# Side chains at a nanobody interface with the ribonuclease P protein

The target is the protein component of ribonuclease P from an unclassified member of the Enterobacteriaceae. In bacteria, this protein assists the catalytic RNA that trims the 5′ leader from precursor tRNA. The site considered here spans helices, strands and loops, and combines hydrophobic side chains with many lysines and arginines.

Target sequence: MIHLNFCKKKRLLSSNFNSIFNNPYRKSNEYYTILSKKNILQYSRLGIIIPKKNIYKAYIRNKIKRIIRECFRLNQYKLPVRDFIVILIKKNIININYINIKKYLKKLWNLY

The binder is a nanobody (VHH) of 124 residues, with this starting sequence: QVQLQESGGGLVQPGSSLRLSCAASGFTIDVLAEHWVRQAPGKGPEWVSSIELDDGETNYATSVKGRFSISRDNPSKTLYLQMNSLRPEDSAVYYCAAESVGQEGLNVRIRYYRGQGTQVTVSS

Predicted complex (target, then binder):
Amino acid sequence: MIHLNFCKKKRLLSSNFNSIFNNPYRKSNEYYTILSKKNILQYSRLGIIIPKKNIYKAYIRNKIKRIIRECFRLNQYKLPVRDFIVILIKKNIININYINIKKYLKKLWNLY
Amino acid sequence: QVQLQESGGGLVQPGSSLRLSCAASGFTIDVLAEHWVRQAPGKGPEWVSSIELDDGETNYATSVKGRFSISRDNPSKTLYLQMNSLRPEDSAVYYCAAESVGQEGLNVRIRYYRGQGTQVTVSS
Repeated sequence: MIHLNFCKKKRLLSSNFNSIFNNPYRKSNEYYTILSKKNILQYSRLGIIIPKKNIYKAYIRNKIKRIIRECFRLNQYKLPVRDFIVILIKKNIININYINIKKYLKKLWNLY
Repeated sequence: QVQLQESGGGLVQPGSSLRLSCAASGFTIDVLAEHWVRQAPGKGPEWVSSIELDDGETNYATSVKGRFSISRDNPSKTLYLQMNSLRPEDSAVYYCAAESVGQEGLNVRIRYYRGQGTQVTVSS
């Protein structure tokens, strides 16, 4: 059985983001930019950035982070082994549509 | 303008405790994490501890794990480092640092800020 858990070691810490921001592989759409680089591990790591300018309320940011983590957890076996940073770039979201939050993320993951 | 000011350093005996503080001001953008970094004379910077501002996750260097505790008071934007069981090898200038994100269209950048530091000396 494939292990689909998201344990702490798979969390890419913000202290490690700088190396990935330096010349990363990049995929983007209207909602997200995903940055990635190869790592030397046997598993992928995930970092998440949801700028407060884009999503003002913390409980909404936390819900979106949970959606992003769950999507990664369920699909990581299909992805190459890399360090990923998922960034919510959509500005001026007046009404949060969680269907679109998940849909646009799945679209980018499908391009890997 | 972003400013970070450390305080709480001093001269103490081995086994003592100290609590460092770092006041942050001028941040109008997203801060991802705050850190303590130390630098002993003649040595390079050593990362000590970090706290993620989104969920409070803390991390420590192995050299300080179990002895040091990082925390943050979010209303006052004050970062703390509680240092227990101090050793002579902990002597260093301690800096607080902040990691922030900026976005311009599709371009996302990470910016780093560091304070002036506070001296900690542990004499045997």

Residues are numbered sequentially along each chain, without an antibody numbering scheme. All structures and binding outcomes described here are computational predictions, and none comes from an experiment. Each variant is built on, and compared with, the best design so far, called the reference; at first this is the starting design.

## CDR1 against the target's Phe17, Ile49 and Lys52

With D30E, in CDR1, the modelled interface deteriorates. Asp30 of the reference lies against the target's Pro51 and Lys52 and forms a hydrogen bond to the Lys52 backbone. The variant cannot be placed reliably on the target, so the contacts of Glu30 are unknown. Since the charge is conserved, the extra methylene may carry the carboxylate beyond its backbone partner. Asp30 is retained.

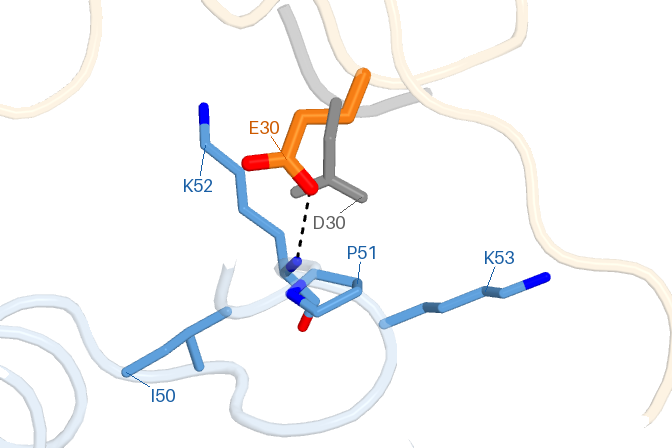
D30E, with the old side chain in gray, the new one in orange, and target residues Ile50, Pro51, Lys52 and Lys53 in blue. The close-ups each come from a single predicted structure, whose polar contacts are dashed; the text goes by what most predictions agree on, which may be fewer bonds.

L32F, in the same loop, is predicted to be strongly beneficial. Leu32 touches the target's Ser14, Phe17 and Ile49, whereas Phe32 concentrates its packing on Phe17. Elsewhere, binder Asp54 gains a backbone hydrogen bond with target Asn62 and binder Val101 reaches target Pro51, although binder Asp55 loses its salt bridge to target Arg11. The pairing of aromatic rings plausibly seats the nanobody better, and this variant becomes the reference.

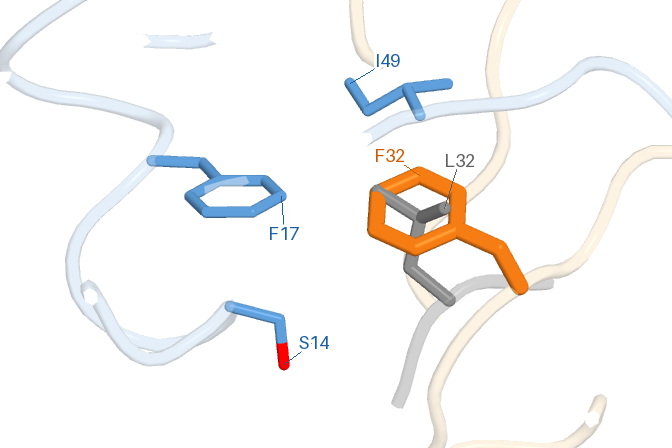
L32F beside target residues Ser14, Phe17 and Ile49.

## CDR2 against the basic helix and the target's Leu13

The CDR2 substitution D54S sends computed binding sharply down. Asp54 forms salt bridges with Arg61 and Lys65 on a target helix, in addition to its backbone hydrogen bond with Asn62. Ser54 offers only a hydrogen bond to Lys65. Binder Asp55 picks up a salt bridge to that lysine, while binder Glu99 loses its packing against target Ser14. A neutral hydroxyl appears to be a poor replacement for a carboxylate between basic side chains, and Asp54 stays.

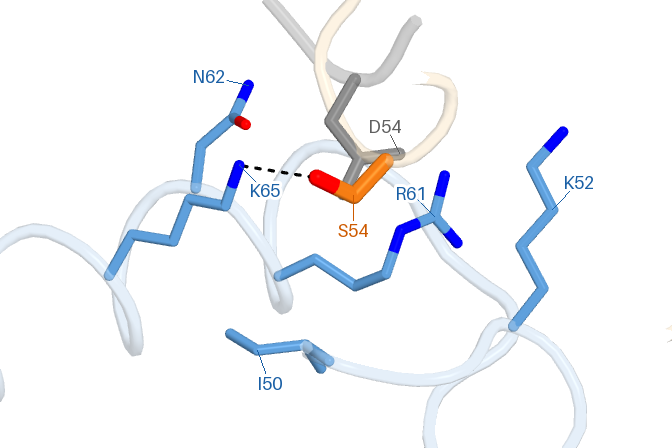
D54S with target residues Arg61, Asn62 and Lys65, along with Ile50 and Lys52.

N59V, further along CDR2, is predicted to be strongly deleterious. Both asparagine and valine rest against target Leu13, but in the variant binder His35 no longer meets target Ser15, and binder Glu52 loses its hydrogen bond to target Ser14. The branched valine may disturb how this whole stretch fits, even though it suits a leucine chemically. The reference keeps Asn59.

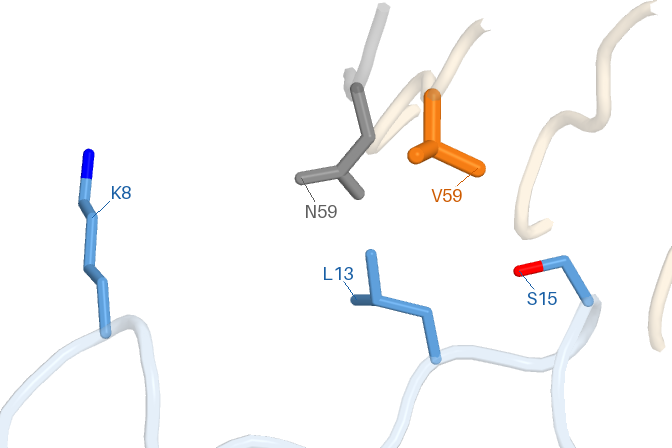
N59V near target residues Lys8, Leu13 and Ser15.

## The rim of the interface and the base of CDR3

When F27Y is introduced into CDR1, the modelled interface deteriorates markedly. Phe27 has no persistent contact with the target, and the variant yields no dependable binding pose, so contacts cannot explain the result. One possibility is that the added hydroxyl upsets the internal packing that shapes CDR1. The substitution is not carried forward.

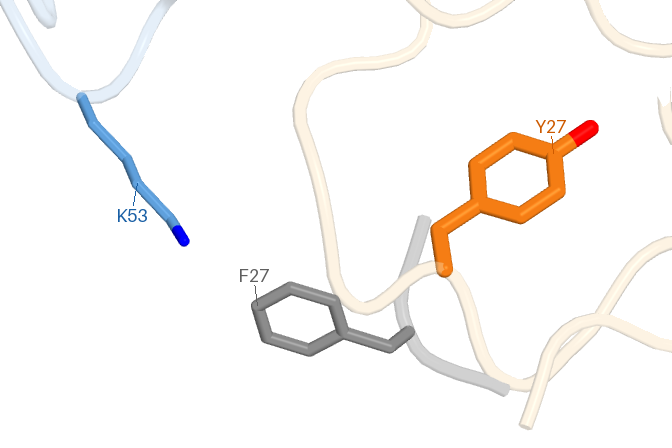
F27Y, with the variant superimposed on the earlier design's pose and target Lys53 drawn.

For R109L, in CDR3, computed binding goes down by a large margin. Arg109 only grazes target Phe21, and Leu109 makes no lasting contact with the target. So small a change in contacts does not account for the effect, which may instead involve the conformation of the loop. The reference is unchanged.

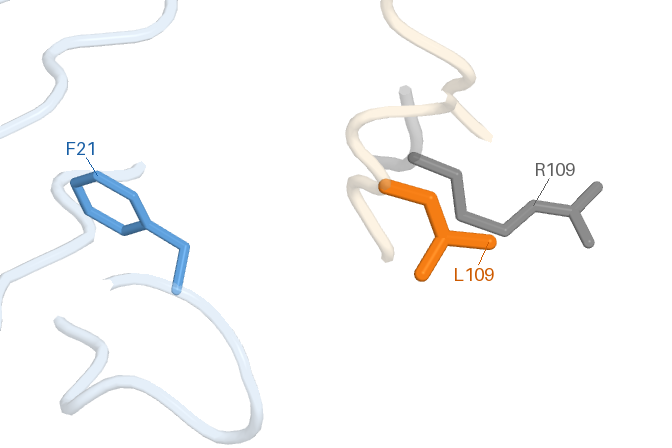
R109L and target Phe21.

With E99S, at the base of CDR3, the modelled interface improves. Glu99 presses against target Ser14 in the reference, whereas the shorter Ser99 hardly reaches it, and the binder's framework residue Trp47 gains contact with target Leu13. Removing a long, charged side chain may lower the cost of shedding water here and let neighbouring surfaces settle together. The reference now carries L32F+E99S.

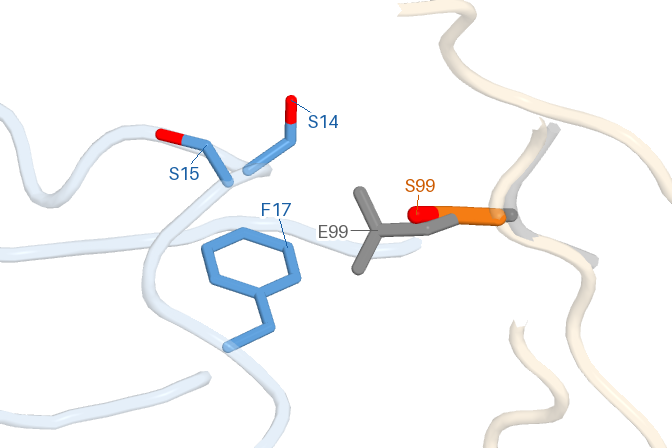
E99S beside target residues Ser14, Ser15 and Phe17.

## CDR2 and CDR3 across the target's helices and strands

D54E, in CDR2, is predicted to be deleterious. Glu54 preserves the salt bridge to target Arg61 but lacks the aspartate's bridge to Lys65 and backbone hydrogen bond with Asn62. Binder Glu52 gains a hydrogen bond to the backbone of target Ser14, while binder Val31, His35 and Trp47 lose contacts with target Lys52, Ser15 and Leu13, respectively. Taken with D54S, this suggests that the position needs both negative charge and the short reach of aspartate, which is retained.

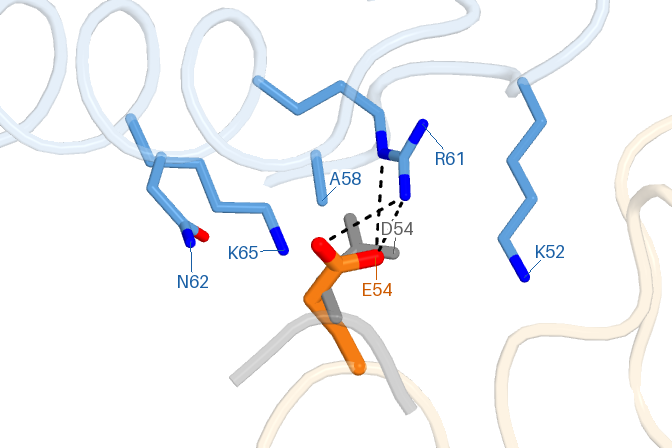
D54E among target residues Lys52, Ala58, Arg61, Asn62 and Lys65.

The CDR3 substitution V101Y brings computed binding down. Val101 sits on the target's Ile49 and Pro51, and Tyr101 keeps these contacts while extending to Ile87. Binder Glu52 also engages target Leu13 and Ser14 more closely. However, binder Val31, His35 and Trp47 lose the same contacts as with D54E, suggesting that the bulky ring fits only by shifting the rest of the nanobody. Val101 remains in the reference.

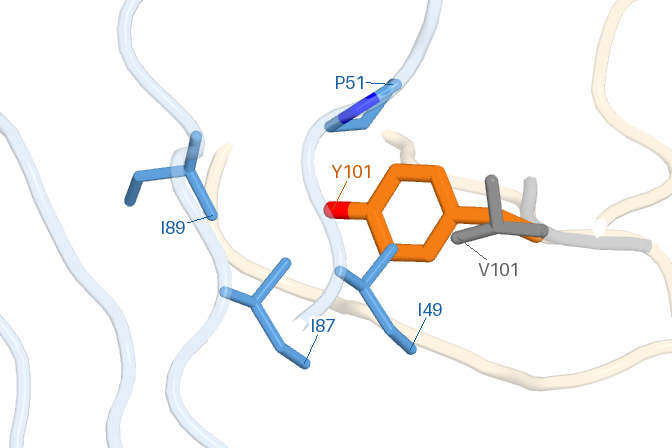
V101Y with target residues Ile49, Pro51, Ile87 and Ile89.

With E52H, in CDR2, the modelled interface deteriorates. Like the glutamate, His52 forms a hydrogen bond to target Ser14, and it also lies against that residue. In CDR1, Ile29 gains packing with target Lys52 and Asp30 a hydrogen bond to the backbone of target Lys53, but His35 parts from target Ser15. The imidazole may crowd the region around these serines, although the mixed contact changes give no clear explanation. Glu52 is kept.

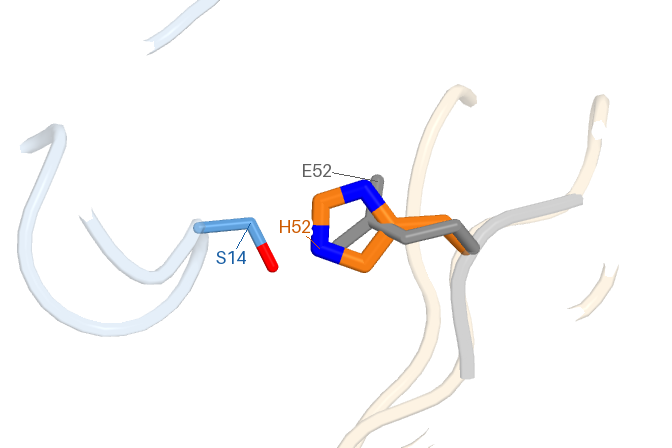
E52H next to target Ser14.

## Binder loops at the basic edges and the hydrophobic patch

I29D, in CDR1, is predicted to be neutral. Ile29 brushes the target's Lys52 and Lys53, and Asp29 stays marginally in touch with Lys53 without forming a salt bridge. Binder Thr28, Ile110 and Tyr112 gain contacts with target Lys53, Ile85 and Asn18, respectively, while binder Asp54, Val108 and Ile110 lose those with target Asn62, Phe21 and Phe17. These changes appear to balance, and the reference stands.

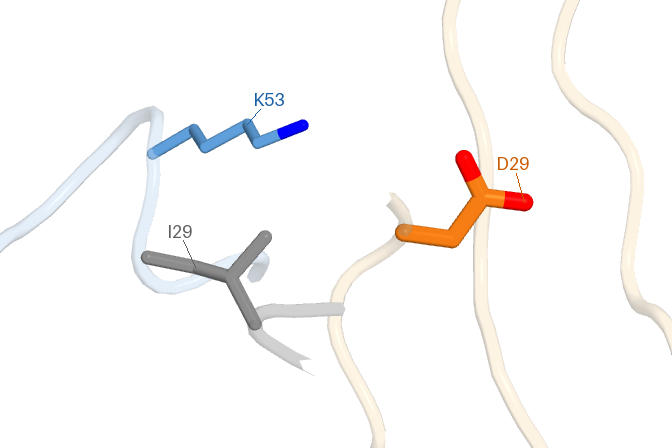
I29D near target Lys53, with the old binder superimposed on the new pose.

E57D shortens an acidic side chain in CDR2 and leaves computed binding about the same. Either residue forms a salt bridge with target Arg11. That arginine lies in a loop and may be flexible enough to follow the carboxylate, in contrast to the stricter geometry inferred at binder position 54. The reference keeps Glu57.

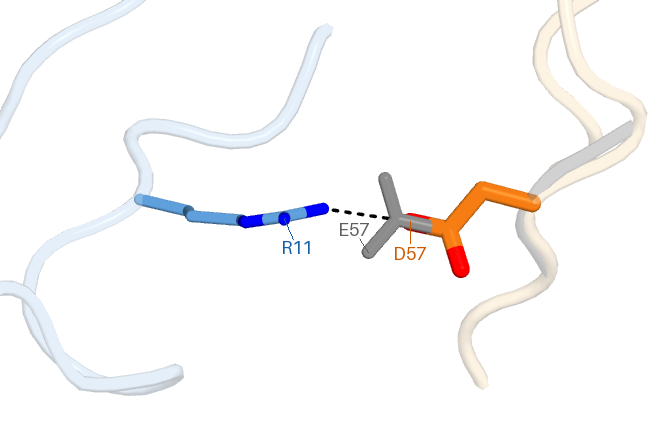
E57D and target Arg11.

With V101I, in CDR3, the modelled interface is essentially no better or worse. Ile101 maintains the valine's contacts with target Ile49 and Pro51 and adds Phe21, while binder Ile110 loses its contact with target Ile49. The hydrophobic patch seems to accommodate an extra methylene more easily than a tyrosine ring, but without net benefit. The substitution is not adopted.

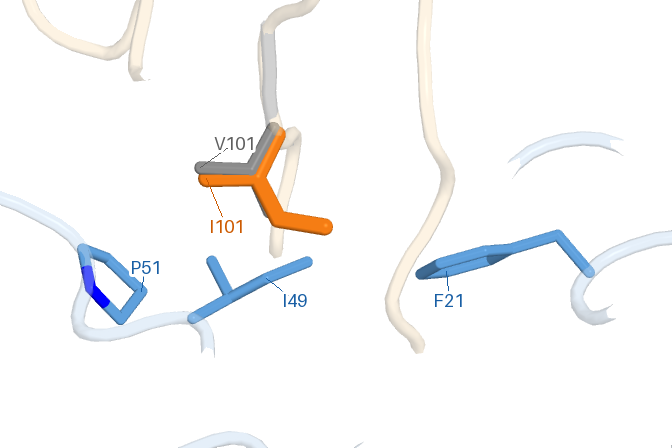
V101I with target residues Phe21, Ile49 and Pro51.

## CDR1 and CDR2 along the polar face

H35L, in CDR1, is predicted to be deleterious. His35 lies against both Ser14 and Ser15 of the target, whereas Leu35 touches only Ser15. A flat, polar ring probably complements these small hydroxyl-bearing residues better than a branched hydrocarbon does. His35 is retained.

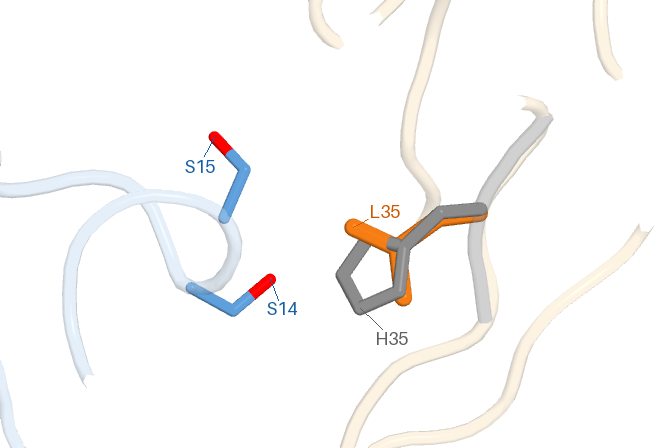
H35L beside target residues Ser14 and Ser15.

After the CDR1 substitution I29R, computed binding holds roughly level. In place of the isoleucine's glancing contacts with target Lys52 and Lys53, Arg29 makes a backbone hydrogen bond with Lys52, and binder Phe32 loses contact with target Ile49. Hydrophobic, acidic and basic residues thus fare alike at position 29, implying that its side chain contributes little. The reference keeps Ile29.

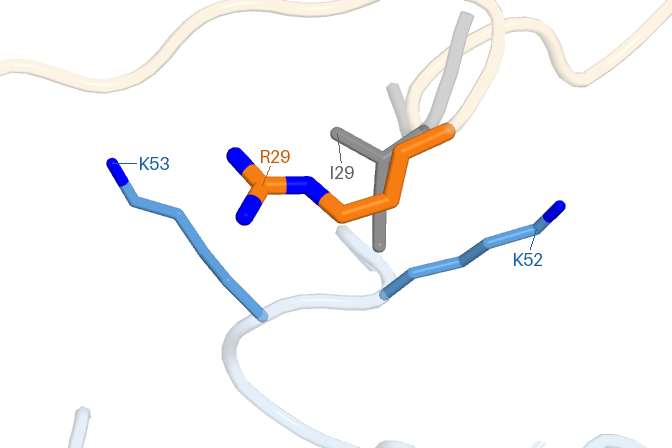
I29R near target residues Lys52 and Lys53.

For E52V, in CDR2, computed binding goes down. Valine cannot reproduce the glutamate's hydrogen bond to target Ser14 and only skims Ser14 and Lys65. Binder His35 and Trp47 also come away from target Ser15 and Leu13, respectively. Both replacements at position 52 cost the His35 contact, so glutamate may be favored for bonding to Ser14 while leaving its neighbours in place. Glu52 stays.

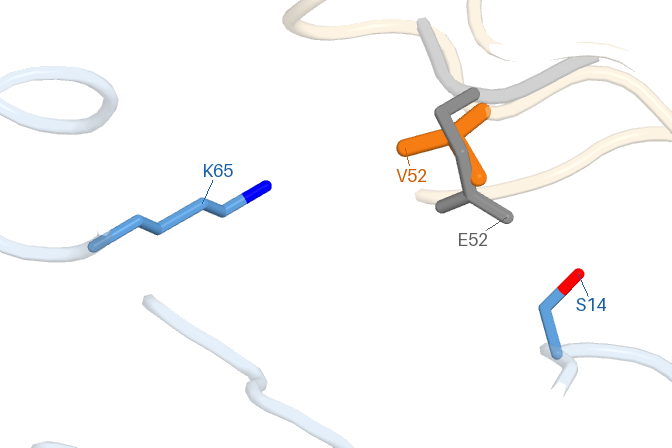
E52V with target residues Ser14 and Lys65.

With D55L, also in CDR2, the modelled interface deteriorates. Asp55 is only just in contact with the target's Asn62 and Arg69. Leu55 settles against Asn62, but backbone hydrogen bonds are lost between binder Val31 and target Lys52 and between binder Asp54 and target Asn62. An acid may suit this positively charged neighbourhood even without a steady salt bridge, and Asp55 is kept.

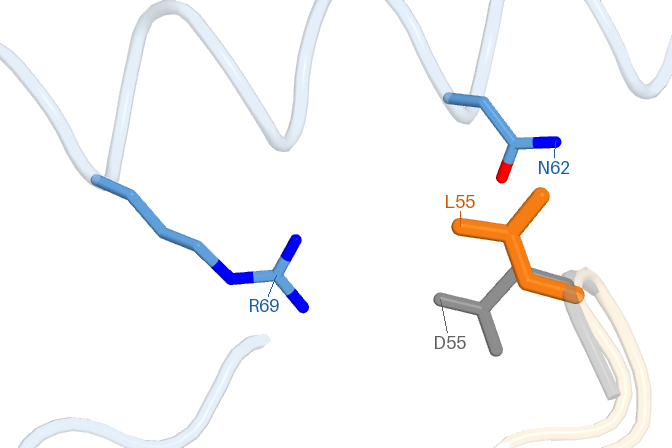
D55L near target residues Asn62 and Arg69.

S50Y, at the beginning of CDR2, is predicted to be strongly deleterious. Ser50 makes faint contact with the target's Ser14 and Ser15. Tyr50 instead reaches target Leu13, and binder Glu52 loses its hydrogen bond to target Ser14. The likely reason is that the ring is too large for the space a serine occupies. The reference is unchanged.

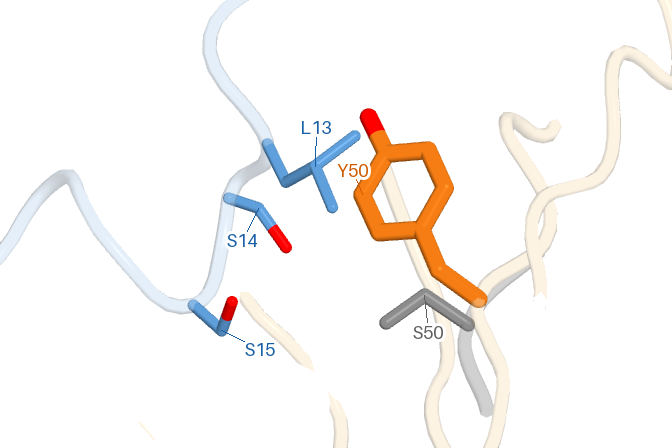
S50Y beside target residues Leu13, Ser14 and Ser15.

## CDR3 beside the target's Phe21

R109W, in CDR3, is predicted to be beneficial. Tryptophan, like arginine, only grazes target Phe21, so direct contacts do not explain the gain. Nor is hydrophobicity enough, given the large predicted loss with leucine. Arginine and tryptophan both offer a large, planar group able to donate hydrogen bonds, which might support the loop, with the indole doing so better. This variant becomes the reference.

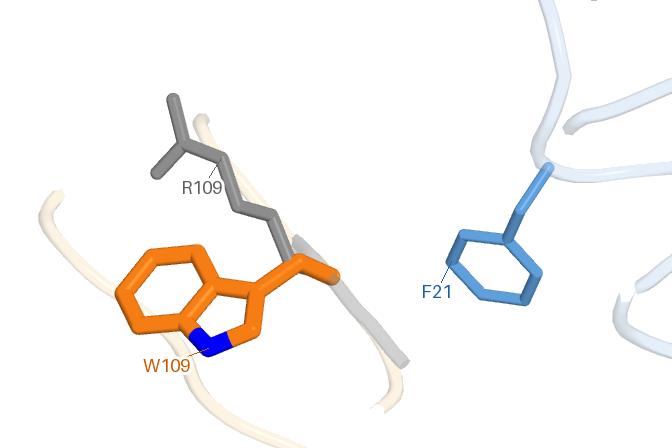
R109W and target Phe21.

## The interface as a whole

The best design overall carries L32F+E99S+R109W. Its computed binding is far better than that of the starting design, and its interface is predicted with confidence.

Final sequence: QVQLQESGGGLVQPGSSLRLSCAASGFTIDVFAEHWVRQAPGKGPEWVSSIELDDGETNYATSVKGRFSISRDNPSKTLYLQMNSLRPEDSAVYYCAASSVGQEGLNVWIRYYRGQGTQVTVSS

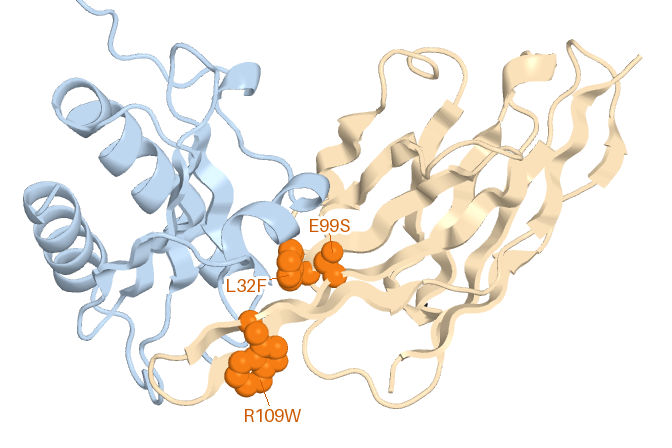
The whole final complex, with the target in pale blue, the binder in pale orange, and the side chains that differ from the start as orange spheres.

On the target's hydrophobic patch, the predictions favor an aromatic residue at binder position 32, against target Phe17 and Ile49, and valine or isoleucine at position 101, against target Ile49 and Pro51. Binder Val108 and Ile110 cover target Phe21, and binder Gln103 forms hydrogen bonds with target Asn54 and the Ile89 backbone, although no variant tests these positions.

Along the target's basic surfaces, the predictions favor well-placed acids. Aspartate is preferred at binder position 54, between target Arg61 and Lys65, and at position 30, against the backbone of target Lys52. It also outperforms leucine at position 55, while either acid at position 57 serves target Arg11. Opposite the target's Leu13, Ser14 and Ser15, the favored binder surface is polar and closely fitted, with His35, Glu52 and Asn59 accompanied by small serines at positions 50 and 99.

At the binder's rim, position 29 tolerates either charge, whereas Phe27 and Trp109 are favored despite having little or no direct contact. The predictions argue against lengthening the aspartates at positions 30 and 54, placing tyrosine at 27, 50 or 101, and exchanging the polar residues at 35, 52, 55 and 59 for aliphatic ones. They also disfavor serine at 54 and leucine at 109.